# Self-Test: Nanobody Mutations Against a Bacterial STAS/SEC14 Domain-Containing Protein

Target, a STAS/SEC14 domain-containing protein from Bacteria: MNPEVSFDHPSRIITMRFVGTVNYDTLIGFMTHLLEHPEFNQEYDGICDTRDAVLELSYEDLIKFRAWLETRDRDGKSRGRWAIVADTNLNYATSRMWEGLSAGYYASLRVFKNEEDALAWLHARA

Starting nanobody, numbered sequentially along the chain shown: EVQLVESGGGLVQTGGSLRLSCTASGSISSFDLTGWYRQVPGTQYELVAGIASNGYTFYEDSVKGRFTISRDNAKNTLYLQMNSLKPEDTGMYYCAGYRLRGRSISWGQGTQVTVSS

Predicted complex (target, then binder):
């Protein structure tokens, strides 16, 4: 499945693993699949793993994506922390741009070059 | 084929300032994203700062508040103003430009920044 979505209910973490080209239309499709998933919970933390993907998302695409997210959650914002794993220069730069543009939507969002650091950050509670 | 050429590196003492320039041989506004990377010899490139085609800027946490990225489209030049320099800022600084539709990255040759105690 694309994305591959899994739920770890004991740790309250959602994992999405993207494969292939991710442009605006496919991103919206992926996020719709997540938000409509029976196990989805907006209180969970999350990981977006982009290591098998190529992010083809411009600044304008990300602005549209931010607006789309806000129309789908009338009561506010995601309540979880979200980690993006990106290990290519393009995916990392695109993800860092989203990190800035998504300010105020997530509890927090951070970009990592490997999954181990992302998981460590999500397990490190205040 | 757009070439990128950096200048403005050098030796500076802790607390000092440098301004790096990156001049493109063609239109710098043709990139969807431009930025500065740095590398300590033998390590991975680290993104320092980026600027999107519409002027949106973002920074690595360790440089935020000290470095400022800017772009002059008329001069086809990307700038990095580096203030309050620390020895940890020592490295080879590269400018880079991304074209998403072509999935291509253009890199400069680099300019050395050395910050002494």
């Amino acid at each position: 499945m694309n994305p591959e979505v899994s739920f770890d209910h004991p740790s309250r973490i959602i994992t999405m693993r993207f494969v292939g080209t991710v442009n605006y239309d496919t991103l919206i499709g992926f996020m719709t699949h997540l938000l409509e998933h029976p196990e989805f919970n907006q209180e969970y933390d999350g990981i977006c793993d982009t290591r098998d993907a190529v992010l083809e998302l411009s600044y304008e695409d990300l602005i549209k994506f931010r607006a789309w997210l806000e129309t789908r959650d009338r009561d506010g914002k995601s309540r979880g922390r979200w980690a993006i794993v990106a290990d290519t220069n393009l995916n990392y730069a695109t993800s860092r741009m989203w990190e800035g543009l998504s300010a105020g939507y997530y509890a927090s969002l951070r970009v990592f070059k490997n999954e181990e650091d992302a998981l460590a950050w999500l397990h490190a509670r205040a | 084929e757009v070439q990128l050429v950096e200048s403005g590196g050098g030796l500076v003492q802790t607390g000092g300032s440098l301004r790096l320039s990156c001049t493109a041989s063609g239109s710098i506004s043709s990139f969807d994203l431009t930025g500065w990377y740095r590398q300590v010899p033998g390590t991975q490139y680290e993104l320092v700062a980026g600027i999107a085609s519409n002027g949106y800027t973002f920074y690595e946490d360790s440089v935020k508040g000290r470095f400022t990225i800017s772009r002059d489209n008329a001069k086809n030049t990307l700038y990095l103003q580096m203030n309050s320099l620390k020895p940890e800022d020592t490295g080879m600084y590269y400018c880079a430009g991304y074209r998403l539709r072509g999935r291509s990255i253009s890199w400069g040759q680099g300019t050395q920044v050395t910050v002494s105690s």

Structures and binding effects alike are computed, so read every result as a model's reasonable guess and not as a measurement.

## 1. Leu33 to Ile

Would ordering Leu33 to Ile give me a better binder than the starting nanobody, the current lead? Leu33 sits in CDR1, where its side chain packs against the target's Ala93.

Result: No, an equivalent binder is predicted, so the current lead stays. Ile33 packs against the target's Met97 instead of Ala93. The two side chains are equally greasy and similar in size, which probably explains the small effect.

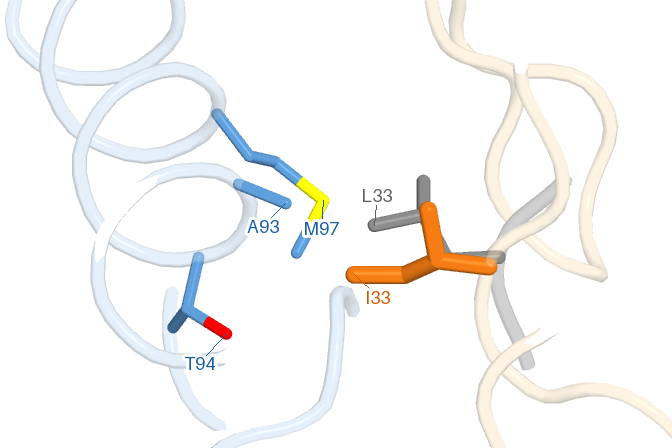
Close-up of Leu33 to Ile with the target's Ala93, Thr94 and Met97; the old side chain is gray, the new one orange and the target's residues blue. Dashes in these pictures mark polar contacts in a single prediction; only those that persist from model to model count as bonds in the text.

## 2. Phe58 to Leu

Would you expect Phe58 to Leu to help this binder engage the target? Phe58, in CDR2, lies against the target's Arg96 and Met97 in the current lead.

Result: No, it should hinder engagement badly, and the mutation is dropped. The model no longer settles on a reliable way for the mutant to dock, so there are no new contacts to read. Leucine is greasy too, but it is smaller and lacks the aromatic ring, which may be what this spot misses.

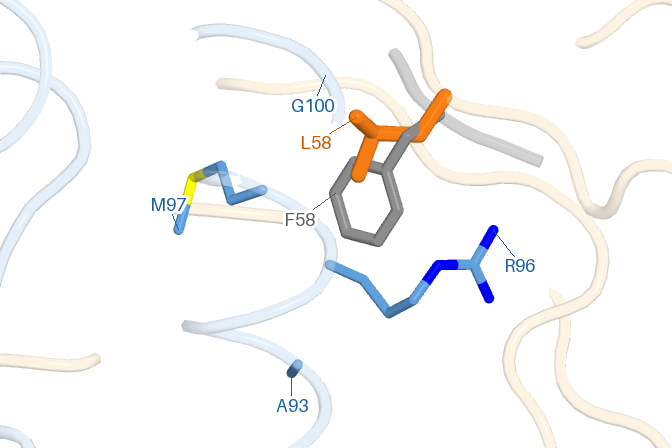
Close-up of Phe58 to Leu with the target's Ala93, Arg96, Met97 and Gly100.

## 3. Ser53 to Ile

What happens to affinity for the target when Ser53 to Ile is introduced into the binder? Ser53 is a small, polar CDR2 residue that only just reaches the target's Glu60.

Result: Predicted affinity rises sharply, and this mutant becomes the current lead. Ile53 now packs against the target's Tyr59. Elsewhere, the binder's Asp32 gains packing on the target's Ser58 and Tyr59 and a hydrogen bond to the backbone of that tyrosine. In exchange, the binder's Tyr56 gives up its packing on the target's Tyr59 and Met97, and Phe58 gives up Met97. A likely reason is that a larger, greasy side chain suits the face of an aromatic residue better than serine does.

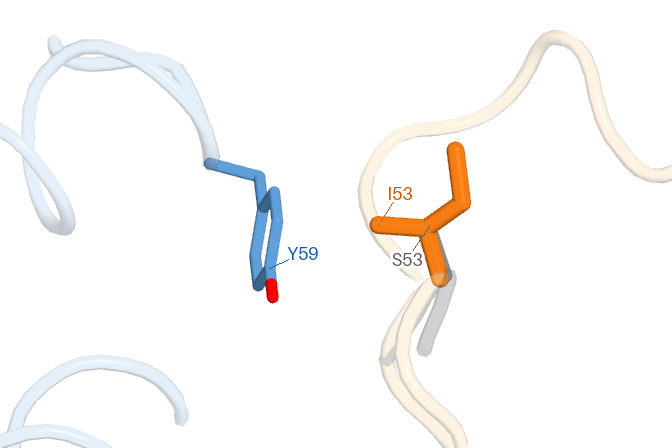
Close-up of Ser53 to Ile with the target's Tyr59, the old binder laid onto the new pose.

## 4. Leu33 to Ile, in the new lead

What does Leu33 to Ile do to the binder's affinity for the target now that Ile53 is in place? Leu33 again packs against the target's Ala93.

Result: It lowers predicted affinity by a large margin, and the current lead keeps Leu33. Ile33 itself touches both Ala93 and Met97 of the target. The losses are at other binder residues: Asp32 no longer packs on the target's Tyr59, Leu47 leaves Ala93, and Arg101 loses a hydrogen bond to Ser58. Why so mild a swap should cost this much is not clear from the contacts.

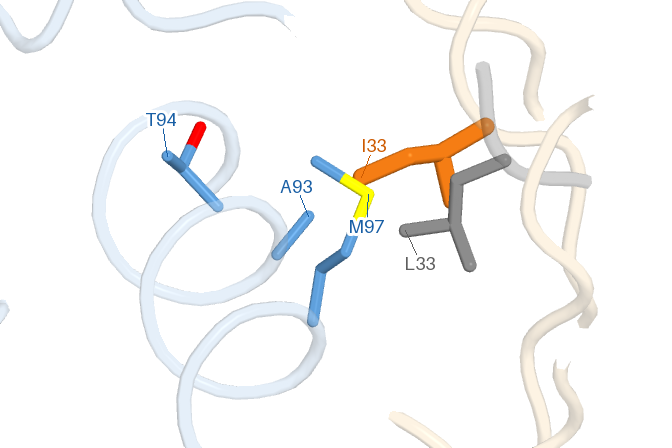
Close-up of Leu33 to Ile in the lead carrying Ile53, with the target's Ala93, Thr94 and Met97.

## 5. Gly102 to Ser

Real talk: is Gly102 to Ser bad news for binding? Gly102 is in CDR3 and makes only marginal contact with the target's Glu56.

Result: No, good news: binding is predicted to rise, and the mutant becomes the current lead. Ser102 makes no lasting contact of its own. Its neighbors change instead. Arg101 packs on the target's Glu56, while Arg103 hydrogen-bonds to Asn91 and to the backbone of Leu55 but gives up its salt bridge with Glu56. The binder's Leu47 also leaves Ala93. Any benefit is therefore probably indirect, and the contacts don't show how serine brings it about.

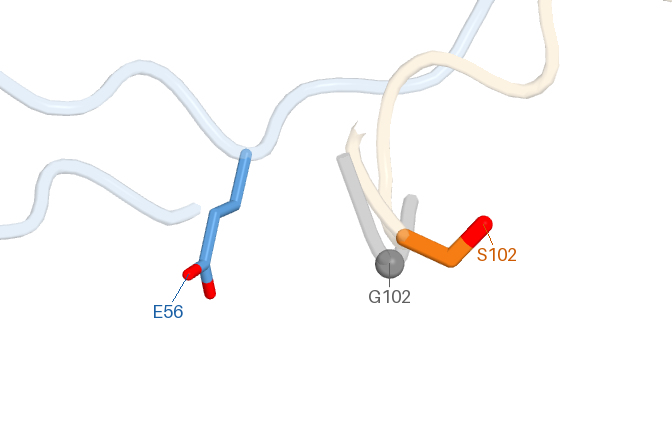
Close-up of Gly102 to Ser with the target's Glu56.

## 6. Arg103 to Gln

Would ordering Arg103 to Gln give me a better binder than I have now? Arg103, in CDR3, packs on the target's Val54, Glu56 and Leu90, and hydrogen-bonds to Asn91 and to the backbone of Leu55.

Result: No, an equivalent binder is the prediction, and the current lead is unchanged. Gln103 keeps the packing and the bond to Leu55's backbone but loses the one to Asn91. The binder's Arg101 also stops packing on Glu56. Glutamine is long and polar like arginine, which may be enough here without the positive charge.

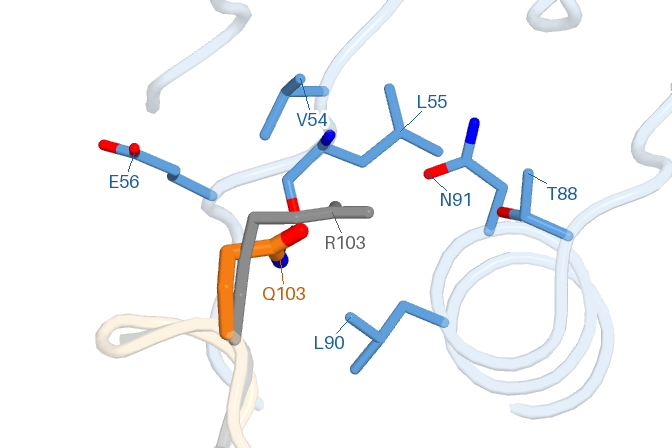
Close-up of Arg103 to Gln with the target's Val54, Leu55, Glu56, Thr88, Leu90 and Asn91.

## 7. Tyr59 to Phe

Would you expect the binder's Tyr59 to Phe to help it engage the target? This CDR2 residue contributes a hydrogen bond from its backbone, not its side chain, to the target's Arg96.

Result: No, engagement seems unaffected in the model, and Tyr59 stays in the current lead. Phe59 makes only a faint contact with Arg96. The mutation removes just the side chain's hydroxyl, which had no listed contact with the target, so a small effect is reasonable.

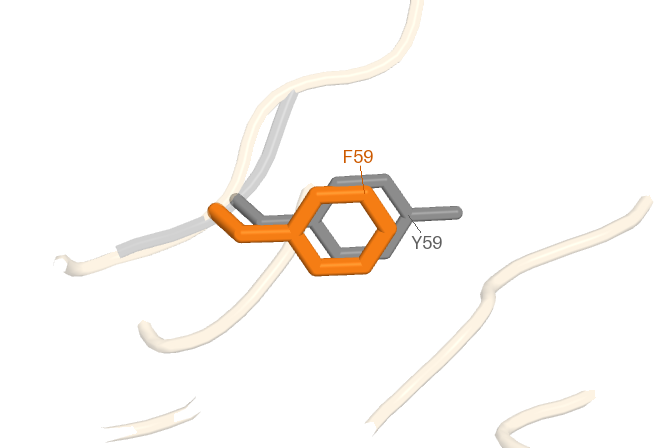
Close-up of the binder's Tyr59 to Phe, with no target residue close enough to be drawn.

## 8. Phe58 to Asp

What happens to affinity for the target when Phe58 to Asp is introduced into the binder? In the current lead, Phe58 packs against the target's Arg96.

Result: Predicted affinity falls steeply, and the mutation is not kept. The model finds no dependable docked arrangement. An acid near Arg96 might sound attractive, but aspartate is small and charged, and it probably cannot replace the bulky aromatic surface it removes.

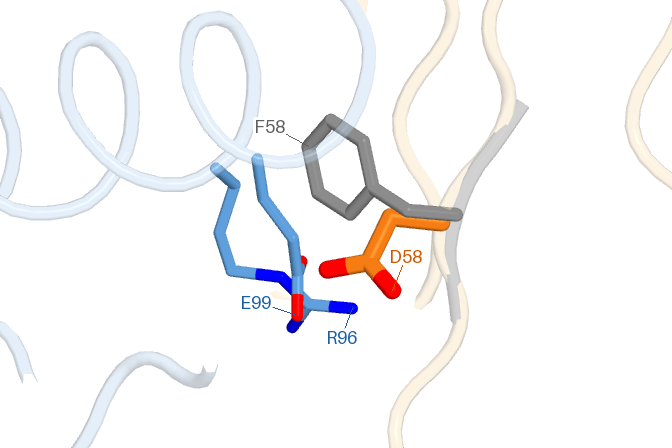
Close-up of Phe58 to Asp with the target's Arg96 and Glu99, the mutant laid onto the earlier design's pose.

## 9. Thr34 to Met

What does Thr34 to Met do to the binder's affinity for the target? Thr34 is in CDR1 and has no lasting contact with the target.

Result: Nothing meaningful; predicted affinity holds steady and the current lead remains. Met34 doesn't reach the target either, although neighboring Leu33 loses its packing on Ala93. A residue that makes no direct contact before or after the change has little obvious way to add binding.

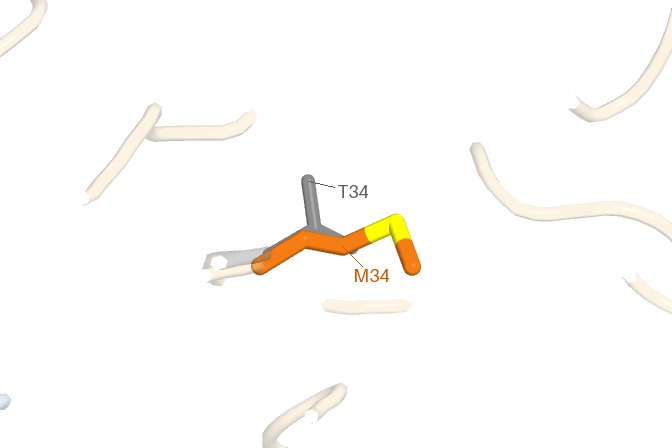
Close-up of Thr34 to Met, with no target residue close enough to be drawn.

## 10. Arg103 to Glu

Real talk: is Arg103 to Glu bad news for binding? Arg103 still packs on the target's Val54, Glu56 and Leu90, with hydrogen bonds to Asn91 and Leu55's backbone.

Result: Yes, binding is predicted to suffer, and Arg103 is retained. Glu103 still packs on Val54 and Leu90, but it places a negative charge close to the target's Glu56, and that repulsion is the likely problem. The binder's Arg101 loses its contacts with Glu56 and Ser58, and Ile105 loses Leu90. A new salt bridge between the binder's Asp61 and the target's Arg110 does not make up for this in the prediction.

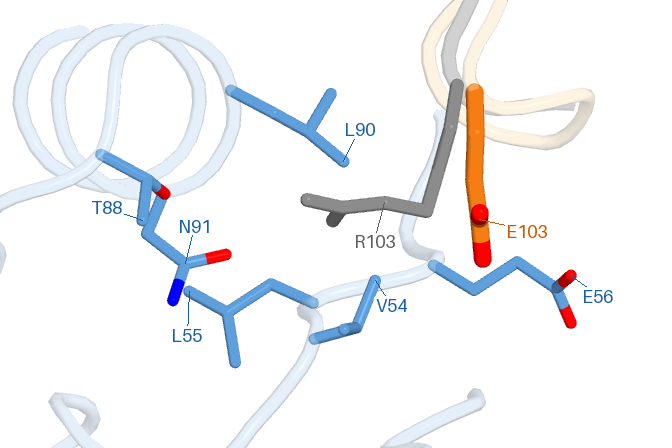
Close-up of Arg103 to Glu with the target's Val54, Leu55, Glu56, Thr88, Leu90 and Asn91.

## 11. Tyr98 to Leu

Would ordering Tyr98 to Leu give me a better binder than I have now? Tyr98, in CDR3, packs against the target's Leu90 and Ala93.

Result: Yes, a better binder is predicted, and it becomes the current lead. Leu98 keeps Leu90 but not Ala93, which the binder's Leu47 now covers. The binder's Asp61 also forms a salt bridge with the target's Arg110. Perhaps a smaller, purely greasy side chain suits the greasy Leu90 and leaves room for neighbors.

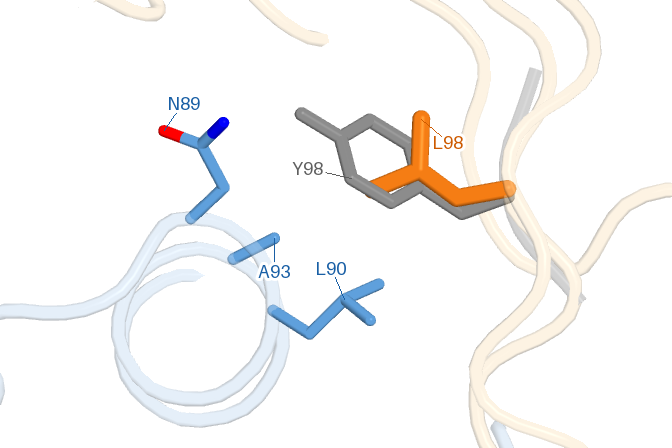
Close-up of Tyr98 to Leu with the target's Asn89, Leu90 and Ala93.

## 12. Tyr56 to His

Would you expect Tyr56 to His to help this binder engage the target? Tyr56, in CDR2, packs on the target's Gly100.

Result: No, engagement seems unaffected by the model's estimate, and the current lead keeps Tyr56. His56 also packs on Gly100. Both side chains are flat rings, and glycine offers no side chain to tell them apart.

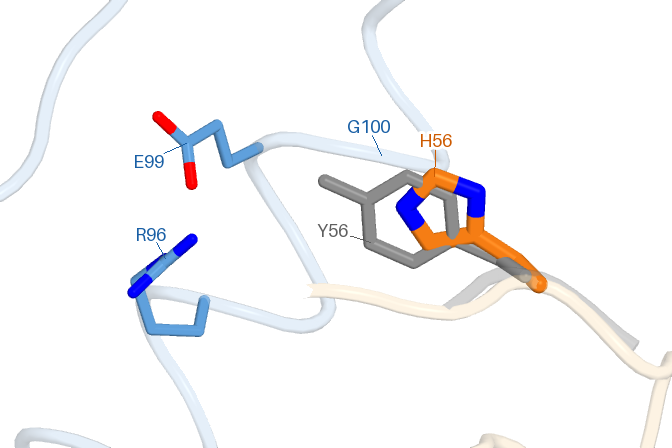
Close-up of Tyr56 to His with the target's Arg96, Glu99 and Gly100.

## 13. Leu33 to Ile, with Ser102 and Leu98 present

What happens to affinity for the target when Leu33 to Ile is introduced into this version of the binder? Leu33 packs on the target's Ala93, as before.

Result: Predicted affinity holds steady, and Leu33 stays in the current lead. Ile33 touches both Ala93 and Met97, while the binder's Asp61 loses its salt bridge with the target's Arg110. Similar size and greasiness fit a neutral result, but the steep drop in mutant 4 shows that the surrounding sequence matters, for reasons the contacts leave open.

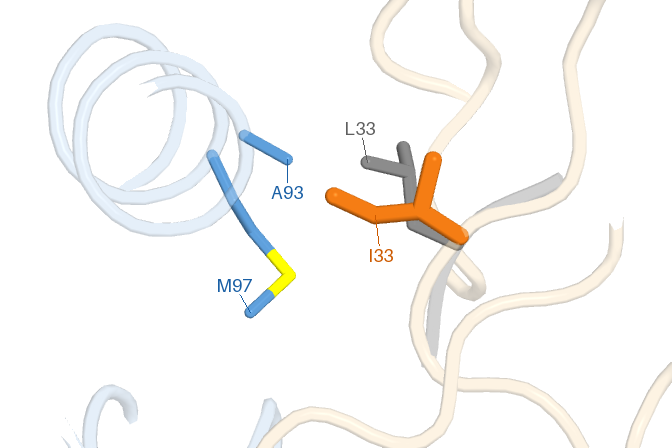
Close-up of Leu33 to Ile in the lead carrying Ser102 and Leu98, with the target's Ala93 and Met97.

## 14. Leu33 to Arg

What does Leu33 to Arg do to the binder's affinity for the target? The residue being replaced packs on Ala93 of the target.

Result: It lowers predicted affinity drastically, and the current lead is unchanged. The model gives no trustworthy docked position. Arginine is longer and charged, a likely mismatch for a spot where a greasy side chain meets a small alanine.

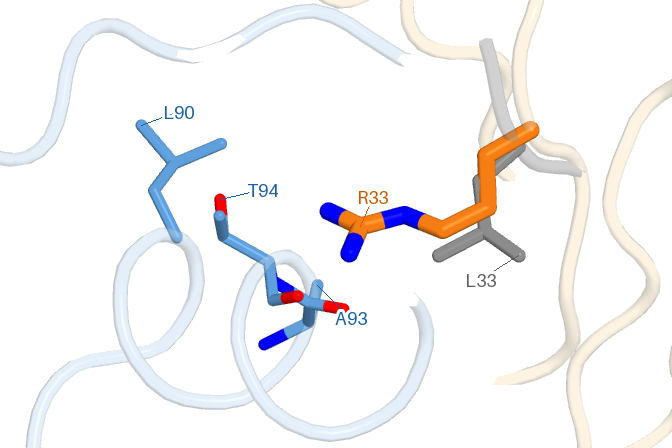
Close-up of Leu33 to Arg with the target's Leu90, Ala93 and Thr94, the mutant laid onto the earlier design's pose.

## 15. Ile53 to Val

Real talk: is Ile53 to Val bad news for binding? Ile53 packs on the target's Tyr59.

Result: No, it's neutral news in the prediction, and Ile53 stays. Val53 packs on the same tyrosine. It is slightly smaller but just as greasy, which seems to be enough.

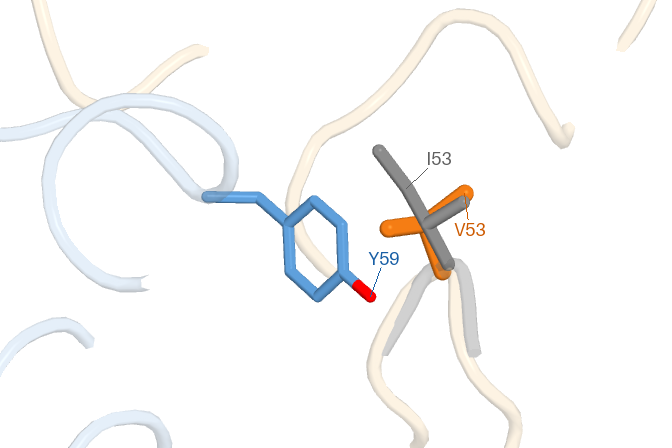
Close-up of Ile53 to Val with the target's Tyr59.

## 16. Ser104 to Glu

Would ordering Ser104 to Glu give me a better binder than I have now? Ser104 is in CDR3 but has no lasting contact with the target.

Result: No, an equivalent binder is expected, and the current lead holds. Glu104 makes no lasting contact either, so its added charge probably has no close partner to attract or repel.

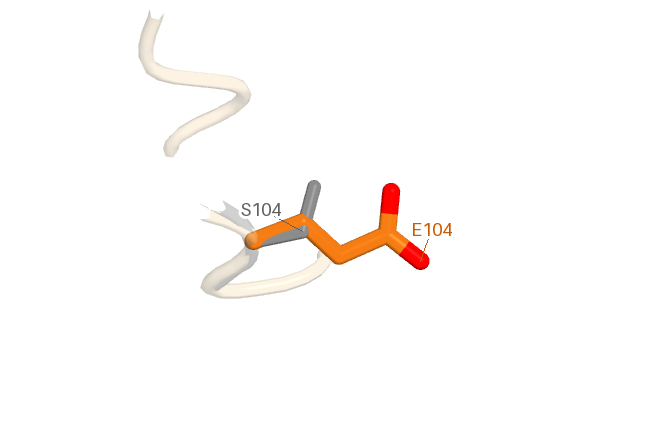
Close-up of Ser104 to Glu, with no target residue close enough to be drawn.

## 17. Tyr56 to Met

Would you expect Tyr56 to Met to help this binder engage the target? Tyr56 packs on the target's Gly100.

Result: No, predicted engagement seems unaffected, and Tyr56 remains. Met56 packs on Met97 and Leu101 as well as Gly100. Methionine is flexible and greasy, so the wider contact makes sense, yet it brings no predicted gain.

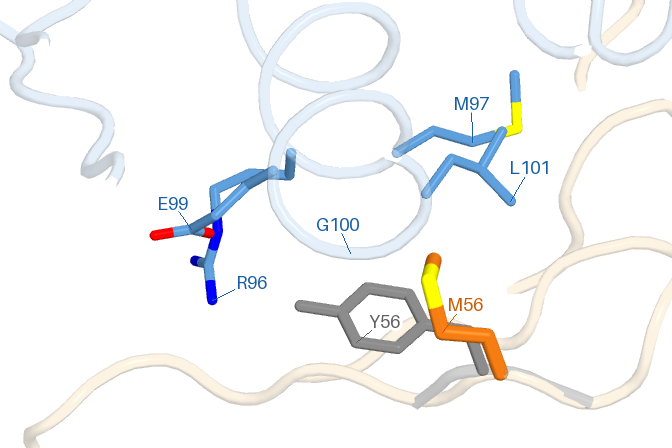
Close-up of Tyr56 to Met with the target's Arg96, Met97, Glu99, Gly100 and Leu101.

## 18. Arg103 to Leu

What happens to affinity for the target when Arg103 to Leu is introduced into the binder? Arg103 packs on Val54, Glu56 and Leu90 of the target, and hydrogen-bonds to Asn91 and to Leu55's backbone.

Result: Predicted affinity holds steady, and the current lead keeps Arg103. Leu103 retains all the packing but neither hydrogen bond. The binder's Leu98 and Arg101 also lose their packing on Leu90 and Glu56. Packing by an uncharged side chain appears sufficient here, which makes the negative charge the likelier fault in the Glu103 mutant.

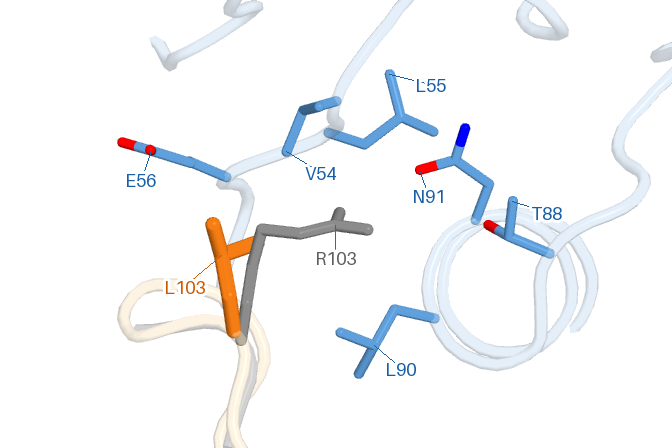
Close-up of Arg103 to Leu with the target's Val54, Leu55, Glu56, Thr88, Leu90 and Asn91.

## The overall best

The best design is the lead from mutant 11, carrying Ser53 to Ile, Gly102 to Ser and Tyr98 to Leu. It is predicted to bind far better than the starting nanobody.

Final nanobody: EVQLVESGGGLVQTGGSLRLSCTASGSISSFDLTGWYRQVPGTQYELVAGIAINGYTFYEDSVKGRFTISRDNAKNTLYLQMNSLKPEDTGMYYCAGLRLRSRSISWGQGTQVTVSS

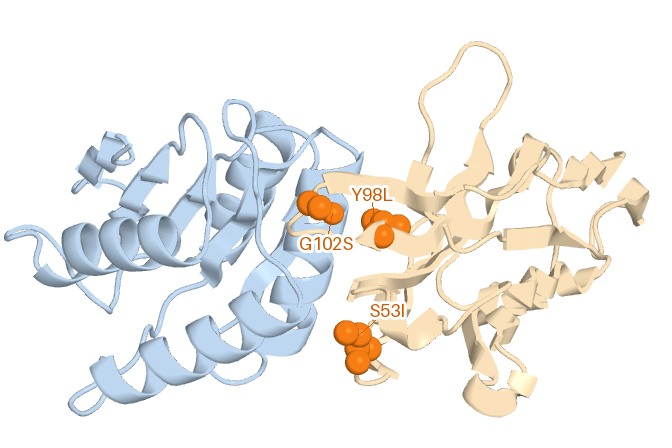
The whole final complex, with the target pale blue, the binder pale orange and the side chains that differ from the start shown as orange spheres.

## What this target wants from a binder

The predictions favor a greasy center. At position 58, keep phenylalanine: both leucine and aspartate are predicted to be severely damaging. At position 53, choose a branched, greasy side chain to cover the target's Tyr59; isoleucine and valine look interchangeable, and serine looks much weaker. At position 33, leucine is the safe choice beside Ala93. Isoleucine is neutral in two backgrounds and harmful in one, while arginine looks very poor.

In CDR3, leucine at position 98 is favored over tyrosine against Leu90. Serine at 102 is favored over glycine, though the contacts don't explain why. Position 103 accepts arginine, glutamine or leucine, but a negative charge beside the target's Glu56 is best avoided.

Position 56 tolerates tyrosine, histidine or methionine, and the changes tried at 34, 59 and 104 make little difference. In the final model, the binder's Glu60, Asp61 and Arg101 pair with target residues of opposite charge: Lys113, Arg110 and Asp61 respectively. None of those three was mutated, so their importance remains an open question.